The target is an anti-sigma factor antagonist from Actinomycetes, and the binder is a nanobody.

Target sequence: MSPLNIVTQNTSTGPVLQIVGDLDYFTAPELRESASELTLRTGQLLVMDLAGLEFCDSSGINALLGVRSVARAHSADTALAAVPANLLRILRIAGLDHVFTFLPHA

Starting nanobody: QVQLQESGGGLVQAGGSLRLSCAASERTSSIRVVGWFRQAPGREREFLAQIYPKYNITYYAESVKDRTTISRDNAKNTVYLEMNNLNADDTGIYFCAADLGYPLEGSDDFDYWGQGTQVTVSS

Folding the sequences together gives this model.
Amino acid sequence: MSPLNIVTQNTSTGPVLQIVGDLDYFTAPELRESASELTLRTGQLLVMDLAGLEFCDSSGINALLGVRSVARAHSADTALAAVPANLLRILRIAGLDHVFTFLPHA
Amino acid sequence: QVQLQESGGGLVQAGGSLRLSCAASERTSSIRVVGWFRQAPGREREFLAQIYPKYNITYYAESVKDRTTISRDNAKNTVYLEMNNLNADDTGIYFCAADLGYPLEGSDDFDYWGQGTQVTVSS
């Protein structure tokens, strides 16, 4: 069983990817694949729900940015919801805090 | 830079309702988040609700969510706060605030603040 589980939901504002478990070098391809399968429309917001995220390293962050690239290719925006405090701090240090919209929860 | 102006305050009867407006100097669709806060005398500023106007995504403080509605009209560059079933504890200065996202640890979630509008609930 993969240490990463991704559940897709559709909402009125756009799709939500619920990302549960470990997001790292070995699991990042699963997230990228899930994102590539989404139906995105112009003006929608793709939310990555991180409430269940247990681990995220630099490969995981690159995967989140990869999902953003998919959304931008369809003229859609991205948000991170329920970002763990340590990850949010890392994103700020890396200058990525203005790249995503941040939501308290999905 | 965003300038915010609240309106709609005043004297309200207990059990009544308020409807406050927050007019923004920038297009509300360009503001990431707008929040409403209030401050009673001698107390700290209390979060009430926030809205992401571009997407119409809303969040409410648990203590008021059952009687409070935040909304927006992007054509008018305005965000609204409605609150029902008012009581004396709802008396205070109500502020709107705007920001580009969450800062991490500083508790400075909102960079731009209106001057506030007084709401007084009479029994």

With each chain numbered sequentially, the target site runs from helical D97 and H98 through F100 and the T101–L103 strand to P104 and H105. It also takes in L45, D77, L88 and R92.

At the start, binder R32 in CDR1 and Y52 and Y59 in CDR2 hydrogen-bond to the target's backbone. Binder K54 and Y55 meet target D77, while binder L104 in CDR3 rests on target L88. All structures and binding changes here are computed predictions, not experimental observations. Each step alters the current lead, the best nanobody so far.

## Step 1: position 55

What follows from changing Y to V at position 55? The modelled interaction gets weaker. Tyrosine lies against target L45 and D77 and hydrogen-bonds to D77. Valine touches target L45 and T101 but has no hydroxyl for that bond. The binder also shifts, and its R32 and Y52 each lose a bond to the target backbone. Tyrosine stays.

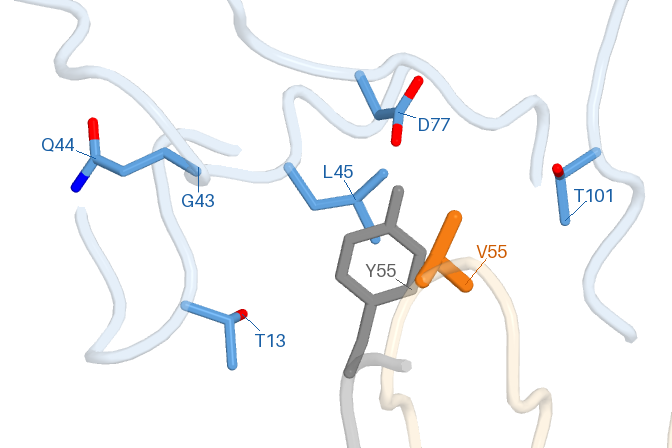
Y to V at position 55 near target L45, D77 and T101, with the old side chain gray, the new one orange and target residues blue. Here and below, any dashes link polar atoms that lie close in one sampled model; the text follows the consensus of the predictions, so the two can differ.

## Step 2: position 57

How does I to R at position 57 fare? It is predicted to impair binding severely. Isoleucine only grazes target T13 and L45, yet with arginine the binder cannot be placed reliably. A long, charged side chain may fit poorly beside that leucine.

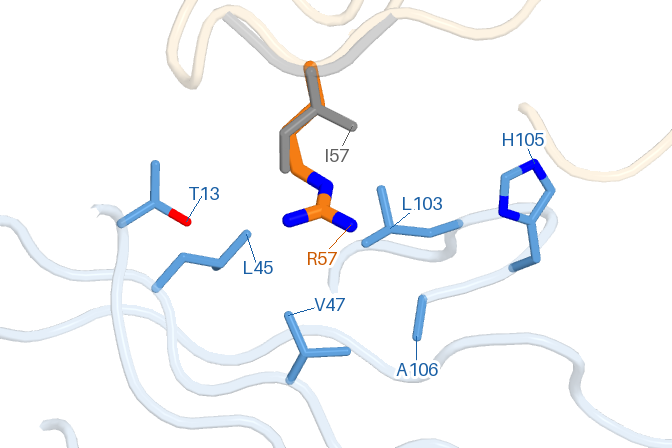
I to R at position 57, near target T13, L45 and L103.

## Step 3: position 52

What about Y to H at position 52? The modelled interaction becomes much weaker. Tyrosine covers target T101, L103 and P104 and hydrogen-bonds to the F102 backbone. The smaller, more polar histidine retains only the L103 contact, so an aromatic ring alone seems insufficient.

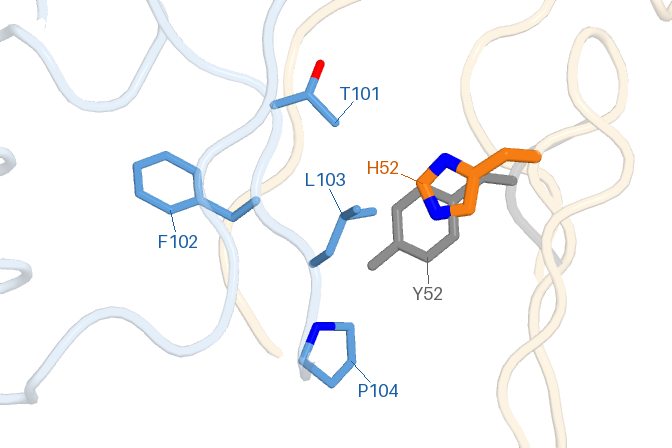
Y to H at position 52, beside target T101 through P104.

## Step 4: positions 52, 57 and 102

What if Y to L at position 52, I to L at position 57 and Y to I at position 102 come together? They are predicted to impair binding, and the starting design remains the current lead. Binder I102 gains packing on target D97 and F102, and binder L57 stays peripheral. Binder L52 holds only target L103 and loses the backbone bond, which may outweigh the gain.

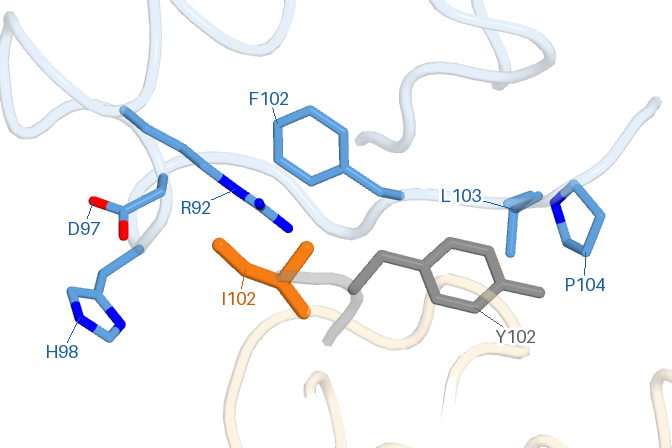
Y to I at position 102, near target D97 and F102.

## Step 5: positions 101, 102 and 103

How does the design respond to G to N at position 101, Y to A at position 102 and P to A at position 103? The modelled interaction gets stronger, and all three enter the current lead. Where glycine had no stable contact, binder N101 offers an amide and both touches and hydrogen-bonds to target H98. Binder A102 and L104 settle against target F102, which A103 brushes. No single change can take the credit.

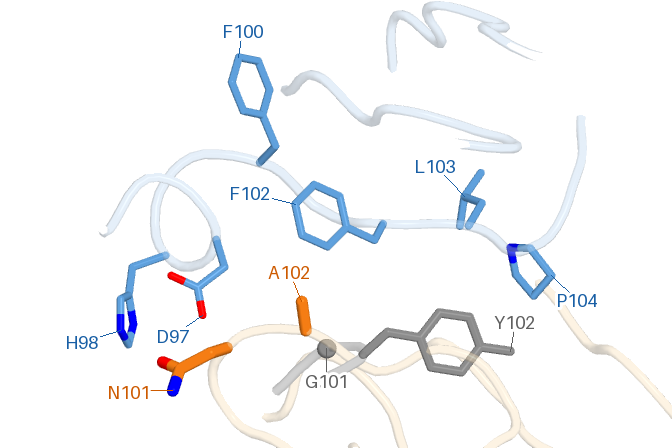
Y to A at position 102 and G to N at position 101, near target H98 and F102.

## Step 6: positions 32, 101 and 105

What comes of R to F at position 32, N to D at position 101 and E to Y at position 105? Predicted binding falls sharply. Binder F32 touches target T101 but cannot donate arginine's hydrogen bonds to the H98 and F100 backbone. Binder D101 loses hold of target H98, while Y105 simply preserves the contact with target P104.

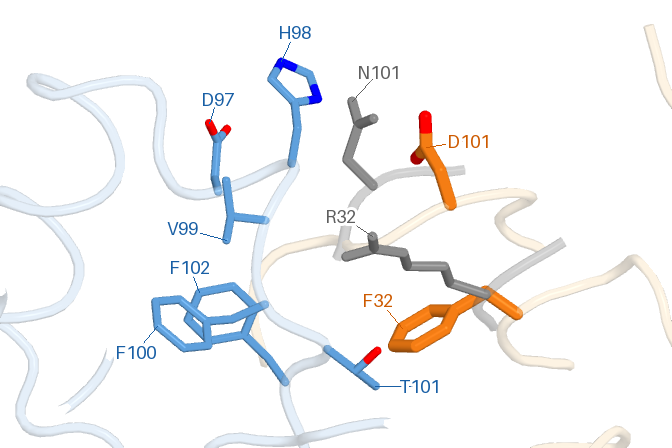
R to F at position 32 and N to D at position 101, near target H98, F100 and T101.

## Step 7: position 52

What does Y to I at position 52 do? It weakens the modelled interaction. Isoleucine keeps target L103 but gives up T101 and the F102 backbone bond. The penalty is milder than histidine's in the earlier lead, perhaps because a nonpolar side chain suits target L103 better.

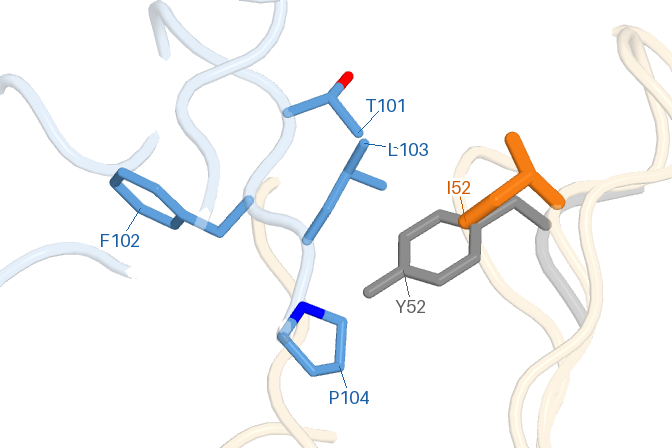
Y to I at position 52, beside target T101, F102 and L103.

## Step 8: position 59

And Y to I at position 59? This is predicted to impair binding greatly. Tyrosine spans target L103, P104 and H105 and hydrogen-bonds to the H105 backbone. Isoleucine touches only P104, suggesting that the ring's reach and its hydroxyl matter here.

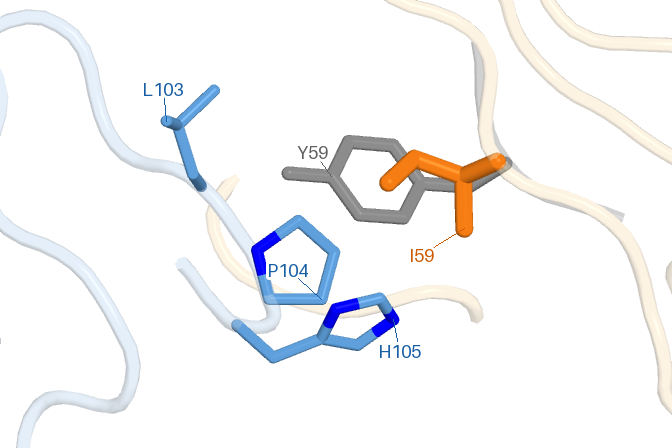
Y to I at position 59, beside target L103, P104 and H105.

## Step 9: positions 32, 57 and 101

Where do R to N at position 32, I to P at position 57 and N to Y at position 101 lead? The modelled interaction is far weaker, with no dependable bound arrangement. Both binder side chains that bonded to target H98 are replaced, and proline may distort CDR2, but these causes cannot be separated.

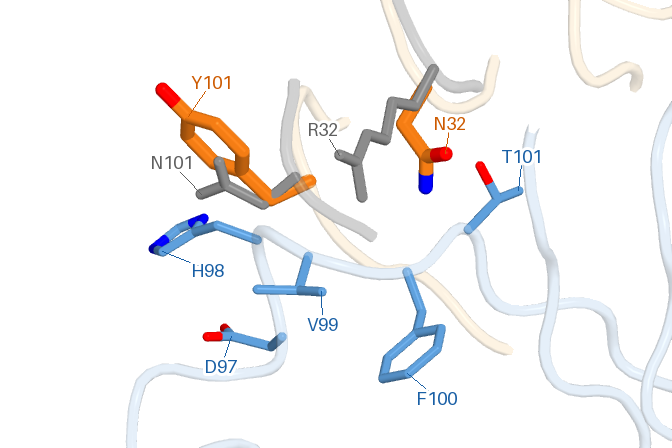
N to Y at position 101 and R to N at position 32, with target D97 through T101.

## Step 10: position 52

What is the effect of Y to S at position 52? Predicted binding drops steeply, and the binder's placement becomes uncertain. Serine has a hydroxyl, but is probably too short to reach the target F102 backbone or cover T101 and L103 as tyrosine does.

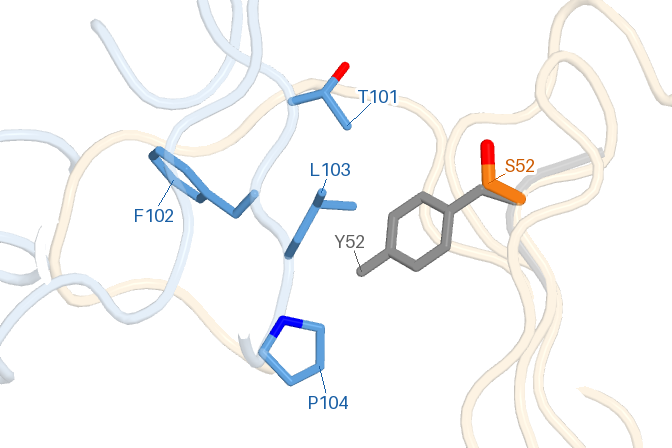
Y to S at position 52, overlaid on the earlier design's pose beside target T101 through P104.

## Step 11: positions 100 and 107

How do L to W at position 100 and S to E at position 107 fare? They are predicted to improve binding, and both join the current lead. Tryptophan's broad ring lies against target D97 and H98, where leucine had no lasting contact. Binder N101 gains hydrogen bonds to the target D97 and F100 backbone, and its own backbone bonds to target R92. Position 107 has no steady contact before or after, so tryptophan is the likelier contributor, though it is not tested alone.

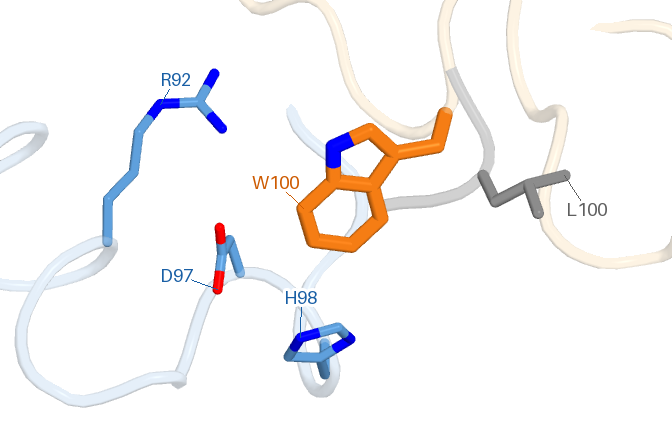
L to W at position 100, near target R92, D97 and H98.

## Step 12: positions 52, 59 and 102

What happens with Y to I at position 52, Y to N at position 59 and A to Q at position 102? The modelled interaction weakens greatly, and no reliable complex emerges. The two tyrosines covered target T101 through H105. Replacing either alone was already costly, so losing both plausibly explains the result.

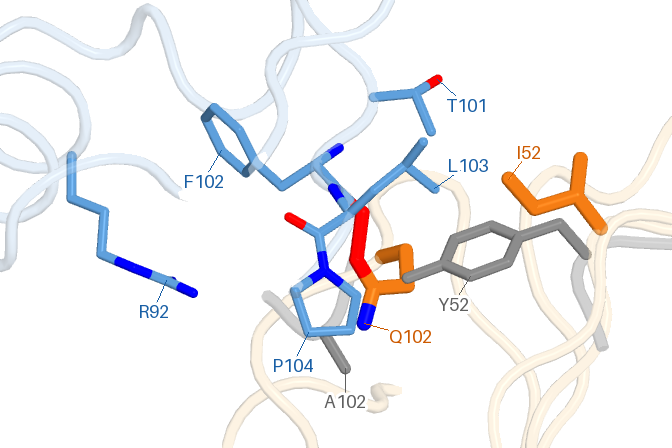
Y to I at position 52 and A to Q at position 102, with target R92, F102 and L103.

## Step 13: positions 50, 52 and 101

What of Q to P at position 50, Y to L at position 52 and N to H at position 101? Together they are predicted to impair binding heavily. Binder P50 loses a faint touch on target P104, and L52 loses the bond to target F102. Binder H101 trades asparagine's network for a bond and packing with target H98, while binder W100 loses its contacts. A new salt bridge from binder D109 to target R92 does not compensate.

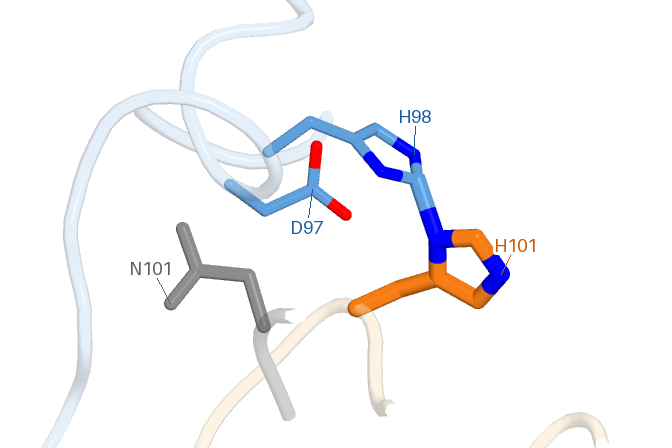
N to H at position 101 near target D97 and H98, with the old binder overlaid on the new pose.

## Step 14: position 101

What does N to W at position 101 bring? A much weaker modelled interaction. Tryptophan presses against target L88, R92, D97 and F102, but the hydrogen bonds to R92 and to the D97, F100 and F102 backbone disappear. Extra packing apparently cannot replace well-placed polar contacts.

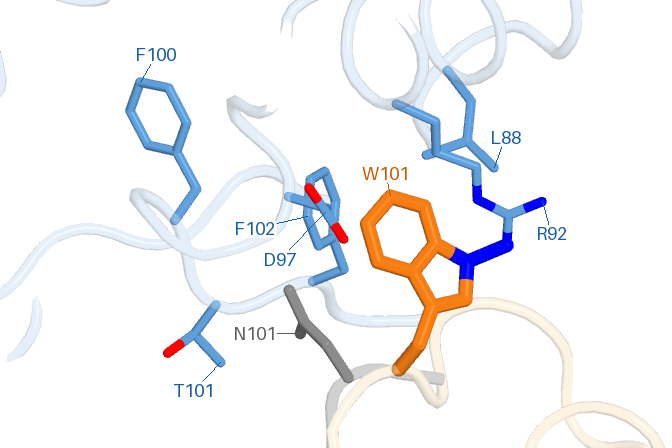
N to W at position 101, among target L88, R92, D97 and F102.

## Step 15: position 53

How does P to L at position 53 turn out? It is predicted to impair binding. Neither residue makes steady contact with the target, yet binder R32 loses its bonds to the target D97, H98 and F100 backbone. Proline's rigidity may help hold the neighbouring loops in place.

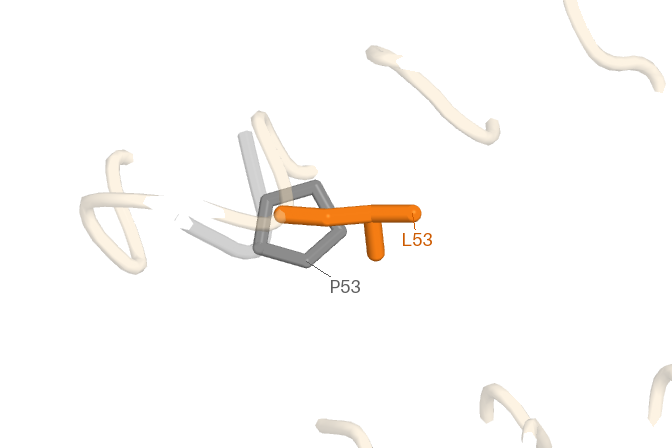
P to L at position 53, with no target residue close enough to show.

## Step 16: position 104

What results from L to G at position 104? The modelled interaction strengthens, and glycine enters the current lead. By now leucine only skims target P104, as does glycine. Binder R32 gains a bond to target T101 and loses one to the D97 backbone. These contacts do not clearly explain the gain.

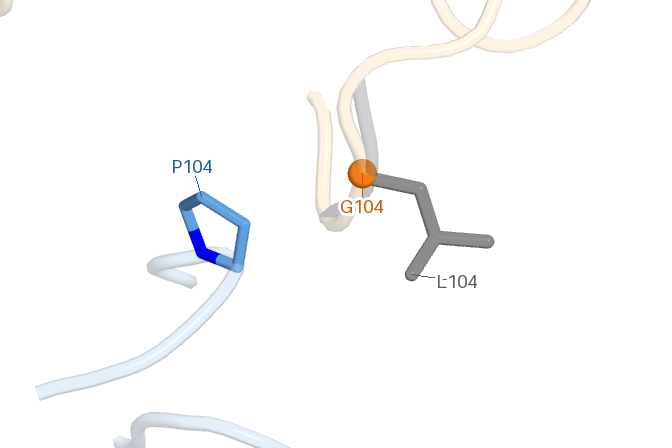
L to G at position 104, beside target P104.

## Step 17: positions 50 and 101

What if Q to T at position 50 accompanies N to L at position 101? Predicted binding is much poorer. Leucine is close to asparagine in size and touches target D97 and F102, but forms none of its hydrogen bonds. Binder T50 has no steady contact, and binder E105 loses its bond to target H105. The missing amide is a likely cause, though not isolated here.

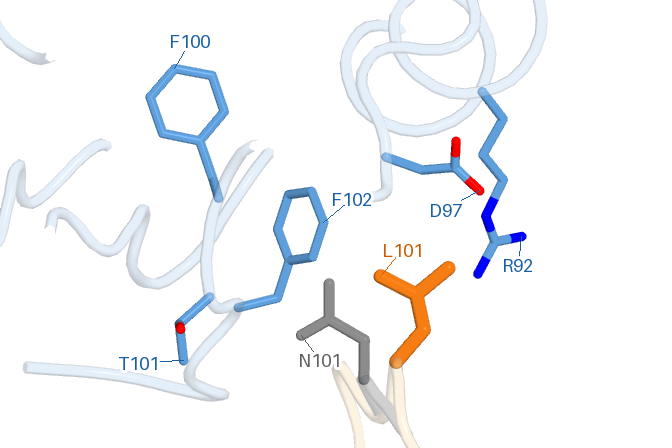
N to L at position 101, near target D97, F100 and F102.

## Step 18: positions 52, 55 and 102

How about Y to G at position 52, Y to D at position 55 and A to N at position 102? The modelled interaction gets far weaker, leaving no trustworthy pose. Glycine removes the ring that covered the target strand, and aspartate may put a repelling negative charge near target D77.

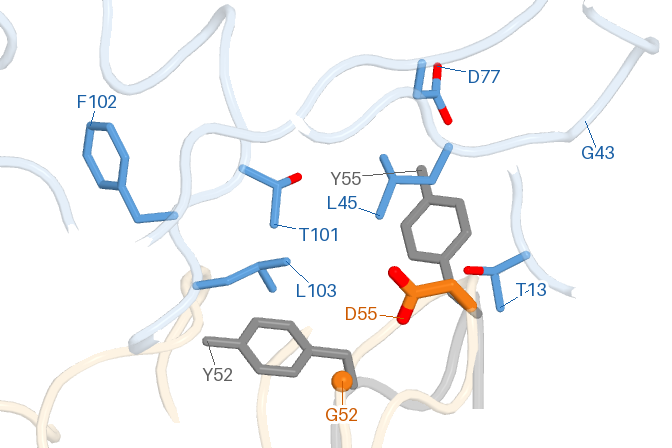
Y to G at position 52 and Y to D at position 55, overlaid on the earlier design's pose near target L45, D77 and F102.

## Step 19: positions 32, 55 and 102

What do R to Y at position 32, Y to L at position 55 and A to D at position 102 produce? They are predicted to impair binding markedly, and the current lead stands. Binder Y32 bonds to the target F102 backbone but gives up arginine's bonds to H98, F100 and T101. Target D77 loses both its hydrogen bond with binder position 55 and its salt bridge with binder K54. Binder D102 makes only glancing contact.

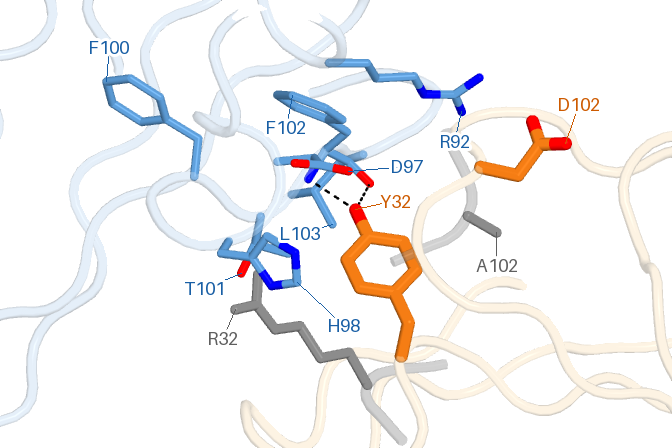
R to Y at position 32 and A to D at position 102, near target R92, H98, T101 and F102.

## What the predictions favor

The best design comes from step 16 and is predicted to bind far better than the start. It carries the new residues W100, N101, A102, A103, G104 and E107, all in CDR3.

Final nanobody: QVQLQESGGGLVQAGGSLRLSCAASERTSSIRVVGWFRQAPGREREFLAQIYPKYNITYYAESVKDRTTISRDNAKNTVYLEMNNLNADDTGIYFCAADWNAAGEGEDDFDYWGQGTQVTVSS

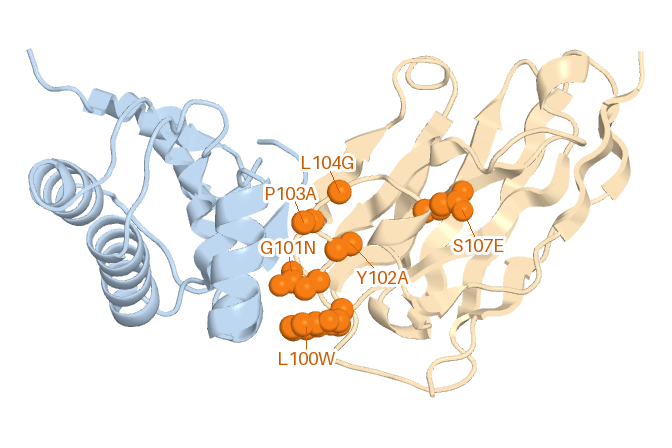
The final complex, with the target pale blue, the binder pale orange and side chains that differ from the start as orange spheres.

The predictions favor a binder that hydrogen-bonds to the target's backbone between D97 and H105 while packing around those bonds. On the binder, this means arginine's long hydrogen-bond donor at 32, tyrosines at 52 and 59, and asparagine's compact amide at 101. Binder K54 and Y55 supply a positive charge and a hydroxyl for target D77. The favored CDR3 also has a broad aromatic ring at 100, against target D97 and H98, and small residues at 102 through 104.

The predictions argue against shrinking the binder's tyrosines at 52, 55 and 59, placing arginine at 57, or exchanging the proline at 53 for leucine. Above all, they disfavor trading hydrogen bonds to the target's backbone for nonpolar bulk.